# Editing a minibinder against chorismate pyruvate-lyase

The binder covers a patch of chorismate pyruvate-lyase, from Enterobacterales, that combines helix and strand. The target's N-terminal helix offers leucines and an isoleucine beside charged and polar side chains. Next to it lie tyrosine-rich strands and a short helix bearing a glutamate and a methionine. Every structure and outcome here is computed, with a model's assessment of the interface standing in for an experiment.

Target sequence: MSDAALTLLRTIEWLHATDWLKETPMALPSPVDTWLKETGSMTQRLERHCTQLTVVPYYNGYIATEMLGDEPRELPHSVRYWLREVIIYGDGQPWVAARTLIPPSALDISGSALTTLGDTPLGRYLFKQDSLQRDYIHIGRCENLWARRSRLRVFNQPILLTELFLPSSPAYHFQGIERGNR

Starting binder sequence: MSEGERITKEEWKEIKEEAKKFVEEFKNEPPTEETLERLRERLREIFSNPELAKLHKAIIEVLKEERRR

Computed backbone of the complex, before any changes:
């Protein structure tokens, strides 16, 4: 539990420190390159590497635009956004920090669905929607960690999803591609 | 922009000391759901209040310094 609180605090700093690359690098390291380019459900991909995938929400609420760096440039203008921040654990190991920024216009269309997910993976909700679109994937880096940021559209309303692959993630290890070593 | 963007060195030092106390509070807490909920409540207070943006920035700087030790 203190490890979980420390993990959340470190994740907040890592997400803030991520440097978003202007262009996709020609040479991305393996195996994380395939994870950064994943166009399907990240949740389903992660599930193939563990016995139990657990989503732990650390924040679900409004965030003032003053707390955000360049993220508001990717979304409709607002004085505040809804922020969902979770850490996804595979068999008890922290694998992905996922940060979803939702403008009020997307909340108006989706109603309570996006704000009440709790420990349900966002990908499970999103990939059931016939209207899901992906505008782009941008790749970012924080020291030796890799991240991606996607602008997705649900019912043609944009949301911004950031995924940081944490050090224990299977994205960094070929052995973690399958069911993992126990 | 707003006059709240300018800050004195003395004000920044005080904000950074508050940020250090914040990080120490949670760094050393027992591993309980109660501790996580307290952290969530503190983040909610900070994230929702634009006047606390400098405290948020200071917390990030303290966490960065902790990572580099």
């Amino acid at each position: 539990m203190s490890d979980a609180a420390l993990t959340l605090l470190r994740t907040i700093e890592w997400l803030h420190a991520t440097d978003w690359l202007k262009e996709t690098p020609m040479a991305l390291p393996s195996p994380v390159d395939t994870w950064l380019k994943e166009t399907g459900s990240m949740t389903q991909r992660l599930e193939r590497h563990c016995t139990q995938l657990t989503v732990v929400p650390y924040y679900n609420g409004y965030i003032a635009t003053e707390m955000l760096g360049d993220e508001p440039r990717e979304l409709p203008h607002s004085v505040r956004y809804w922020l969902r921040e979770v850490i996804i654990y595979g068999d008890g190991q922290p694998w992905v920090a996922a940060r979803t920024l939702i403008p009020p216009s997307a909340l108006d269309i989706s109603g309570s669905a996006l704000t009440t997910l709790g420990d349900t993976p966002l990908g499970r909700y999103l990939f059931k929607q016939d209207s899901l679109q992906r505008d782009y994937i941008h790749i970012g880096r924080c020291e030796n960690l890799w991240a991606r940021r996607s602008r997705l559209r649900v019912f043609n309303q944009p949301i911004l999803l950031t995924e940081l692959f944490l050090p224990s993630s299977p994205a960094y290890h070929f052995q973690g591609i399958e069911r993992g070593n126990r | 922009m707003s006059e709240g963007e300018r800050i004195t060195k003395e004000e920044w030092k005080e904000i950074k000391e508050e940020a250090k106390k914040f990080v120490e509070e949670f760094k050393n807490e027992p591993p309980t759901e109660e501790t996580l909920e307290r952290l969530r409540e503190r983040l909610r207070e900070i994230f929702s209040n634009p006047e606390l943006a400098k405290l948020h920035k200071a917390i990030i700087e303290v966490l960065k310094e902790e990572r580099r030790r």

The binder has 69 residues and three helices. Helix 2 runs from the start of the target's N-terminal helix across to its strands, while helix 3 reaches from target M67 to target E13. Each step edits the running best, initially this starting design, and is compared with it.

## Step 1: R44F and L63F

With R44F and L63F, predicted binding is much weaker. Binder R44, in helix 2, originally grazes target Y59 and N60, while binder L63, in helix 3, rests against target L9 and E13. The model cannot place the variant reliably, so its new contacts are unknown. A rigid ring may fit poorly where leucine sat, but either edit could be responsible.

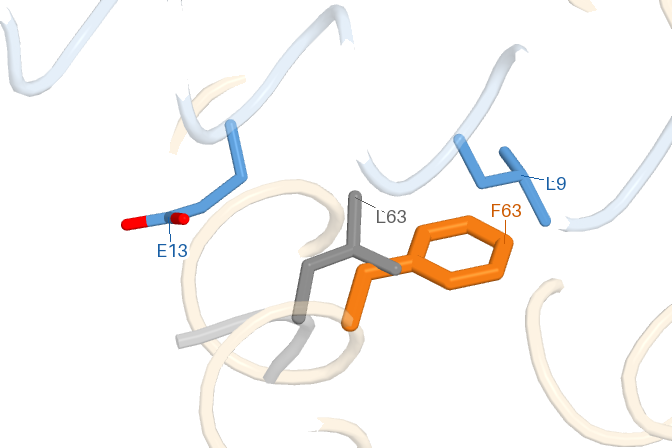
L63F near target L9 and E13, with the variant laid onto the earlier pose; the old side chain is gray, the new one orange and target residues blue. These views use one predicted model apiece and draw its polar contacts as dashes; a bond that most other predictions lack is treated as absent in the text.

## Step 2: R44D and L63F

Pairing R44D with L63F is predicted to be severely damaging. Binder position 44 now carries a short acid, and again no dependable pose emerges. The shared phenylalanine is a natural suspect, although both variants also remove R44.

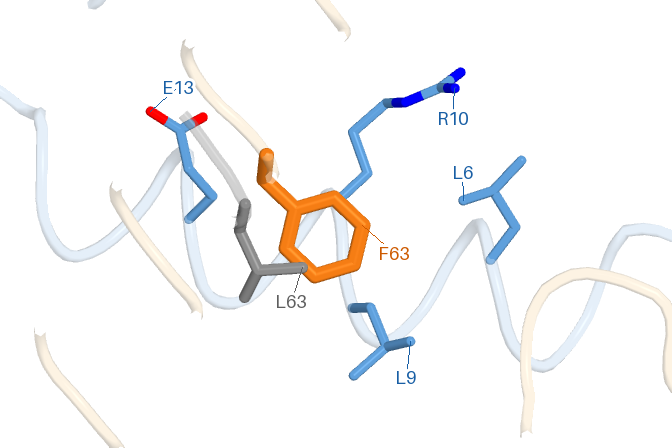
L63F with target L6, L9, R10 and E13.

## Step 3: R44F and F47Q

R44F and F47Q together make predicted binding far weaker. Binder F47, in helix 2, lies against target Y59, I63 and L83 and forms a backbone hydrogen bond with target A64. Glutamine keeps only the Y59 contact, and binder P50 and H56 lose contacts nearby. The new F44 does settle against target Y59, but that apparently cannot replace a ring filling the hydrophobic patch.

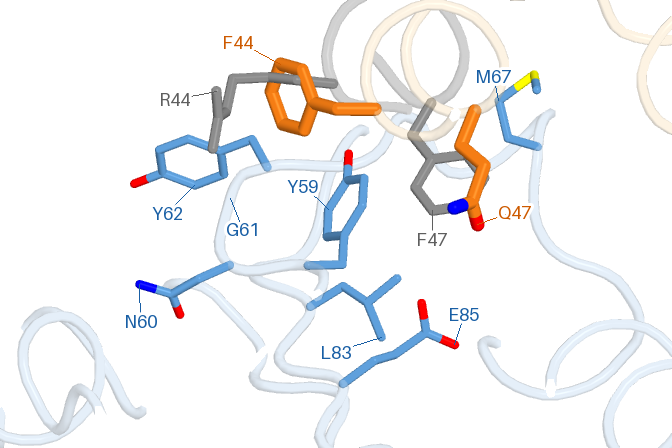
F47Q and R44F with target residues including Y59, M67 and L83.

## Step 4: N49L and P50D

Predicted binding falls sharply with N49L and P50D. Both sit in the binder loop after helix 2, where N49 brushes target M67 and P50 meets target A64 and E66. The variant's placement is too uncertain to read. Losing proline could loosen the turn, and aspartate could repel target E66.

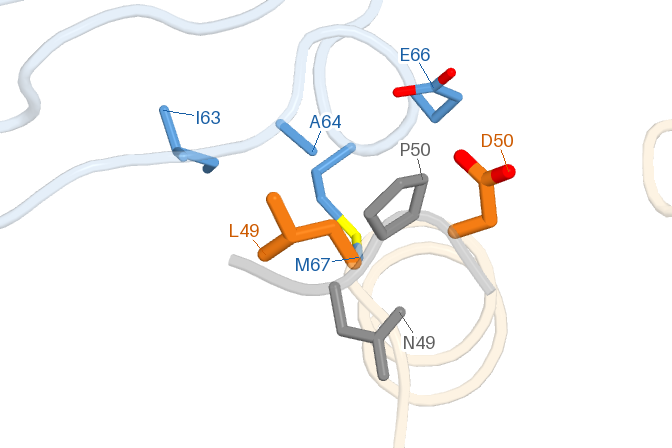
N49L and P50D, laid onto the earlier pose, near target I63, A64, E66 and M67.

## Step 5: F22H and I60M

The combination of F22H and I60M is predicted to be highly damaging. Binder F22, in helix 1, touches target L9, and binder I60, in helix 3, lies across target I12, E13 and H16. Histidine is more polar than phenylalanine and methionine more flexible than isoleucine, but without a trustworthy pose these remain only possible causes.

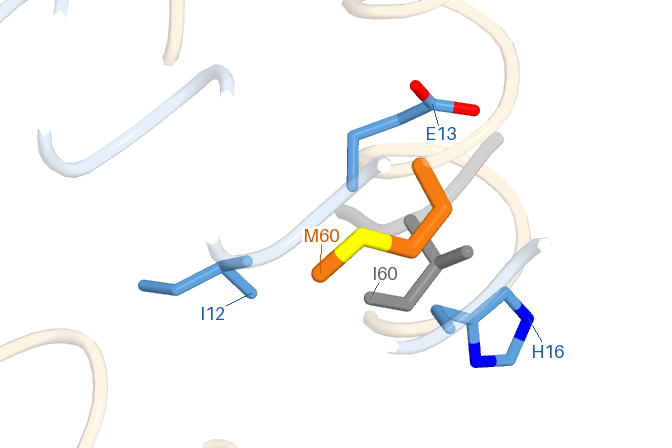
I60M with target I12, E13 and H16.

## Step 6: F22E and H56I

For F22E with H56I, predicted binding is much weaker. Glutamate puts a charge where the binder's ring met target L9, and isoleucine replaces the helix 3 histidine that touched target M67. No convincing complex results. Both polar replacements of F22 have fared badly, hinting that this site prefers a hydrophobic residue, though neither was tested alone.

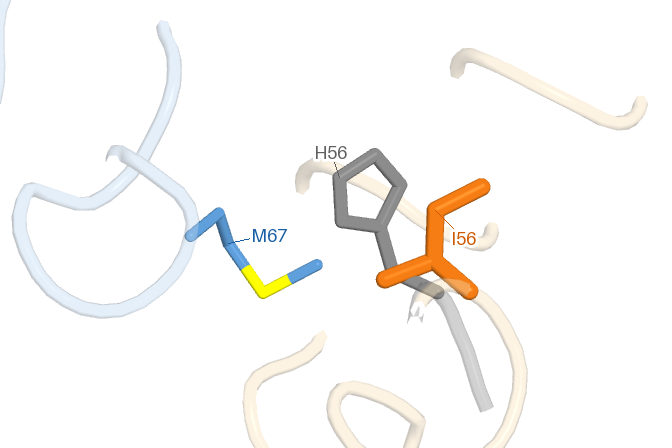
H56I beside target M67.

## Step 7: H56Y and I60L

With H56Y and I60L, predicted binding is stronger. Binder Y56 keeps the contact with target M67 and also reaches target I12, while L60 retains only target H16 from isoleucine's contacts. In helix 2, binder I46 gains target M67 and L43 loses target I12.

The larger ring may cover the hydrophobic surface around the methionine better, although credit belongs to the pair. Both edits enter the running best.

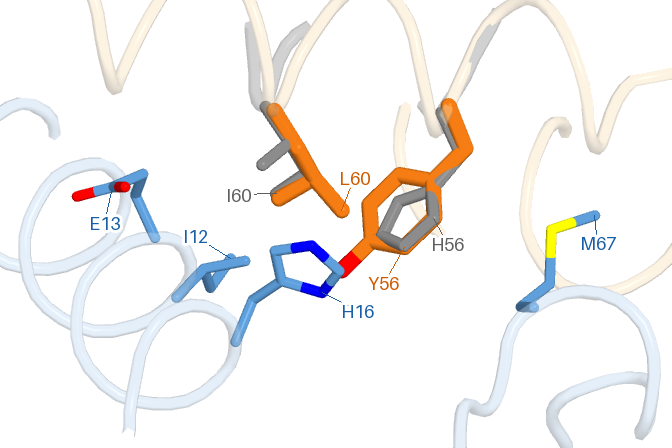
I60L and H56Y with target I12, E13, H16 and M67.

## Step 8: L39I and L60Q

L39I and L60Q are predicted to be damaging together. Binder L39, in helix 2, nestles against target A5, L8 and L9, and isoleucine, which branches closer to the backbone, loses L9. Binder Q60 adds a hydrogen bond to target H16, while K64 loses its contact with target E13. The new bond may not repay the loss of hydrophobic fit.

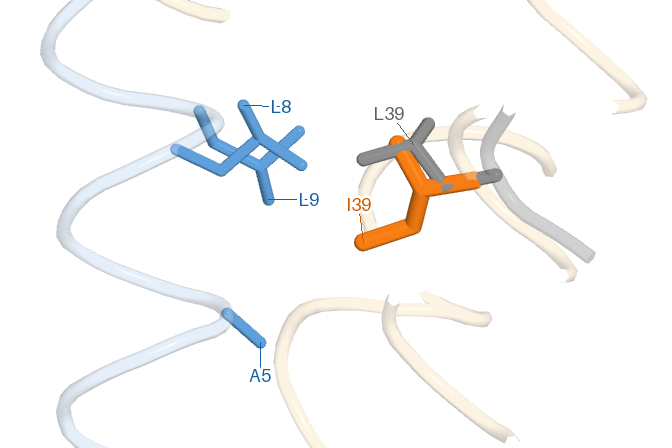
L39I with target A5, L8 and L9.

## Step 9: L39M and Y56L

Predicted binding weakens with L39M and Y56L. Binder M39 preserves leucine's contacts, but L56 touches only target M67, leaving target I12 to binder L60. Binder I46 also loses M67. This reverses gains from step 7 and fits a role for the tyrosine ring, although methionine's flexibility may cost something too.

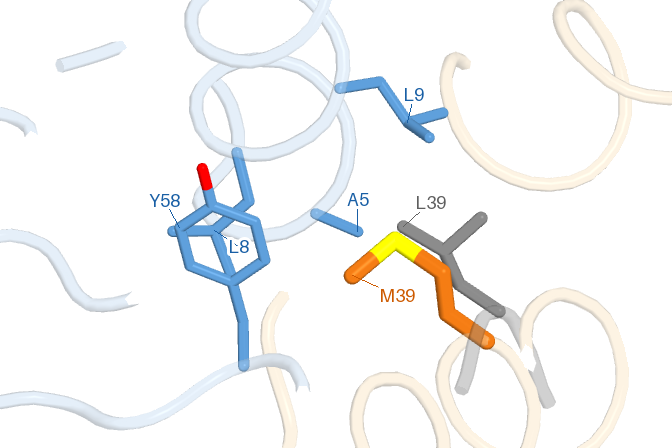
L39M with target A5, L8, L9 and Y58.

## Step 10: E29L and K57R

E29L with K57R is predicted to be advantageous. Binder position 29, in the loop after helix 1, has no lasting target contact before or after. In helix 3, K57 likewise had none, but arginine hydrogen-bonds to the backbone of target E66, plausibly helped by its long reach and multiple donors.

Elsewhere, binder L43 gains target L8, and the backbone of binder L63 bonds to target R10. Binder R67 leaves target W14 and approaches the like-charged R10. Both edits are carried forward.

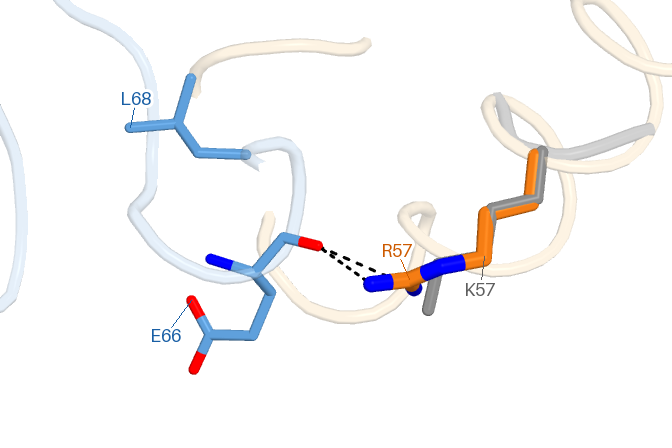
K57R with target E66 and L68.

## Step 11: L39Q and F47Y

L39Q and F47Y leave predicted binding weaker. Binder Y47 retains phenylalanine's contacts and adds a hydrogen bond to target E85. Binder Q39, however, only skims target L8, and nearby P31, L36 and R40 each lose a contact. A polar amide seems poorly suited to the target's leucines, though a cost from the tyrosine cannot be excluded.

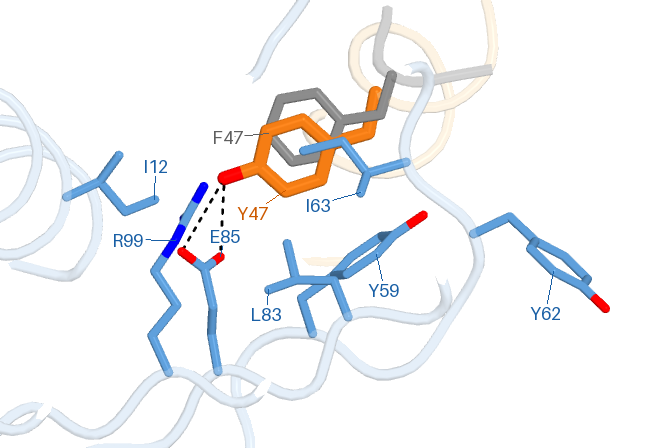
F47Y with target residues including Y59, I63, L83 and E85.

## Step 12: L36Y and R67L

Together, L36Y and R67L are predicted to be damaging. In helix 2, binder Y36 exchanges leucine's contact with target A4 for target L8 and a hydrogen bond to target Y89. Near the end of helix 3, binder L67 touches target L6, L9 and R10 but cannot form arginine's salt bridges to target E13 and E143. Those charge pairs may matter more than the added packing, although binder L39, R40 and L43 also lose contacts.

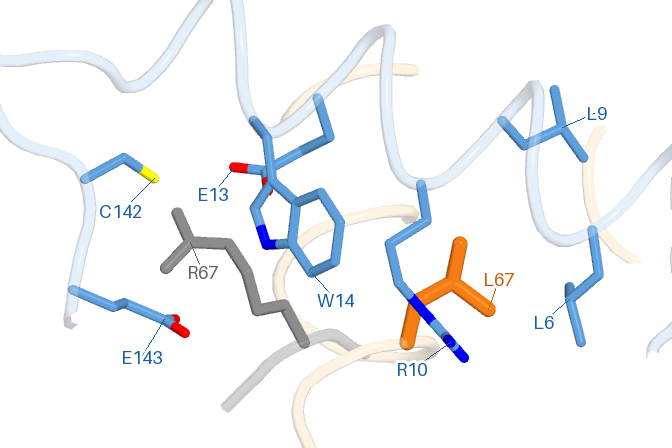
R67L with target residues including L6, L9, R10, E13 and E143.

## Step 13: F26E and L29R

F26E and L29R are predicted to be tolerated, with binding about the same. Binder F26, in helix 1, only brushes target A5, L6 and L9, and glutamate rests against L9. Position 29 still makes no lasting contact. Its apparent indifference points toward K57R as the useful edit in step 10, without proving it. The running best is unchanged.

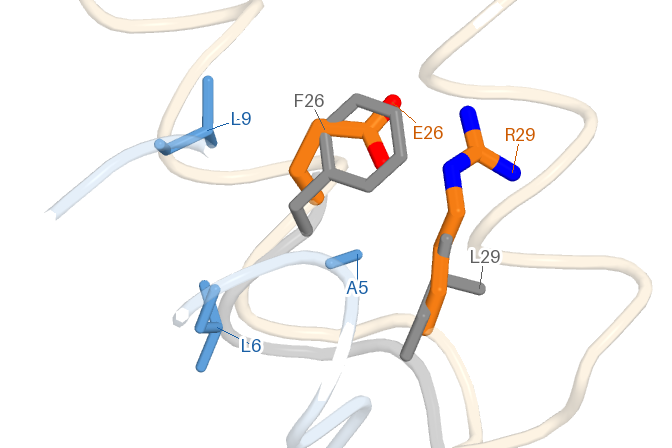
F26E and L29R with target A5, L6 and L9.

## Step 14: L52Y and K64R

Predicted binding is essentially unchanged by L52Y and K64R. Binder position 52, in the loop before helix 3, grazes target M67 with either side chain. In helix 3, R64 makes closer contact with target E13 than lysine did, but forms no salt bridge. Both sites seem peripheral, and neither edit is kept.

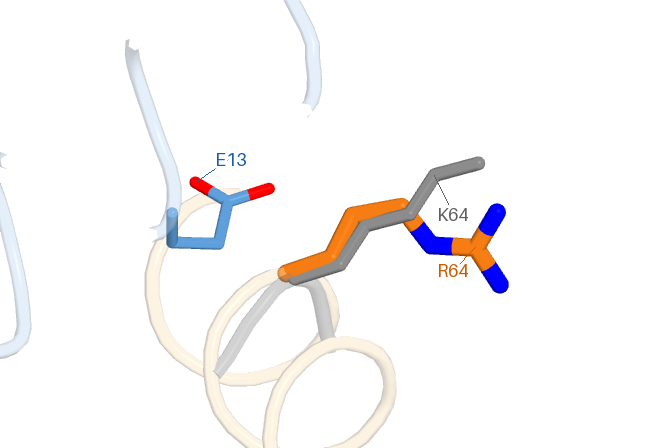
K64R beside target E13.

## Step 15: L63Y and R67V

With L63Y and R67V, predicted binding is weaker. Binder Y63 keeps target L9 and E13 and leans against target R10, but the backbone hydrogen bond to R10 disappears. Binder V67 is too short to hold the target and has no charge to pair. As in step 12, losing the salt bridges is a plausible cause, though every ring tried at position 63 has also accompanied a decline.

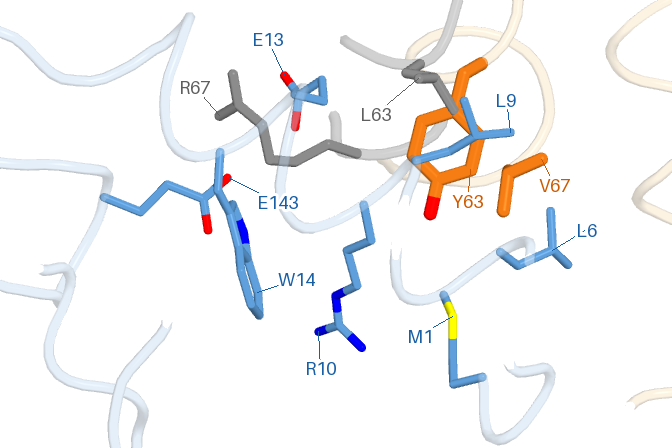
L63Y and R67V with target residues including L9, R10, E13 and E143.

## Step 16: F26Y and L60H

F26Y with L60H is predicted to be very damaging. Binder Y26 remains at the fringe near target A5 and L9, while H60 touches target I12 as well as H16. The hydrogen bonds from binder R57 to target E66 and from binder L63 to target R10 both vanish. Histidine may unsettle helix 3, but the contacts do not fully explain so large a drop.

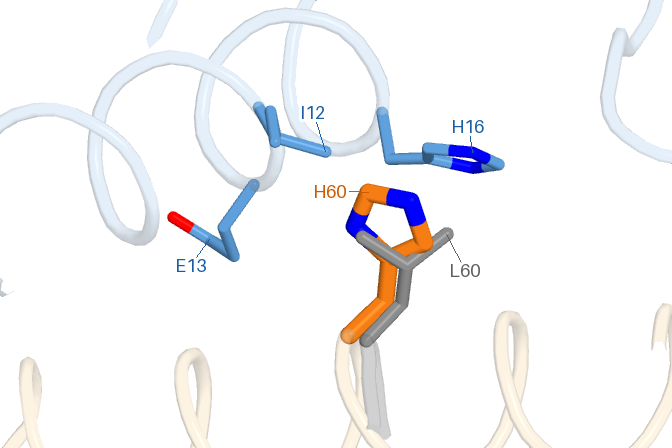
L60H with target I12, E13 and H16.

## The overall best

The design from step 10 finishes best, carrying E29L, H56Y, K57R and I60L. Its interface is modelled with confidence, and its predicted binding is much stronger than the starting design's.

Final binder sequence: MSEGERITKEEWKEIKEEAKKFVEEFKNLPPTEETLERLRERLREIFSNPELAKLYRAILEVLKEERRR

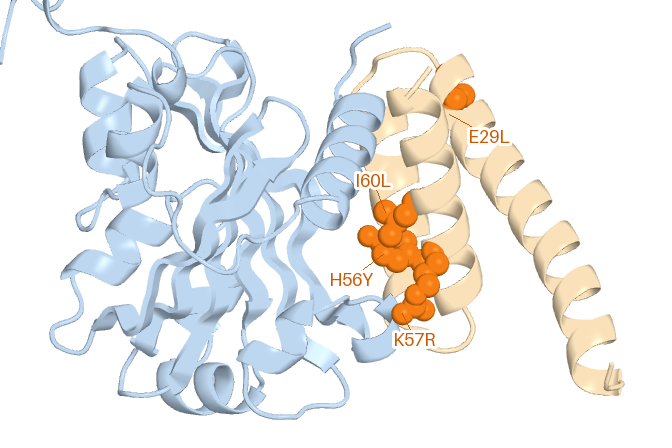
The final complex, with the target pale blue, the binder pale orange and side chains that differ from the start as orange spheres.

## What this target wants

The predictions favor a hydrophobic center with polar anchors around it. On binder helix 2, that means leucine at 39 against target A5, L8 and L9, and phenylalanine at 47 against target Y59, I63 and L83. Binder R40 bonds to the target's strand backbone, L43 adds hydrophobic contact, and P50 holds the turn beside target A64 and E66.

On binder helix 3, they favor tyrosine at 56 over target M67, leucine at 60 against target H16, and leucine at 63 beside target L9. Arginine at 57 reaches the backbone of target E66, and arginine at 67 pairs with target E13 and E143. Binder positions 29, 52 and 64 appear more permissive.

Since all edits came in pairs, the cautions are inferences. The predictions argue against polar residues at binder positions 22, 39 and 60, losing the ring at 47, adding one at 63, or removing the charge at 67. They also favor leaving R44 and the N49–P50 turn alone. An extra hydrogen bond is not enough by itself: several variants gain one while giving up other contacts, and their predicted binding is weaker.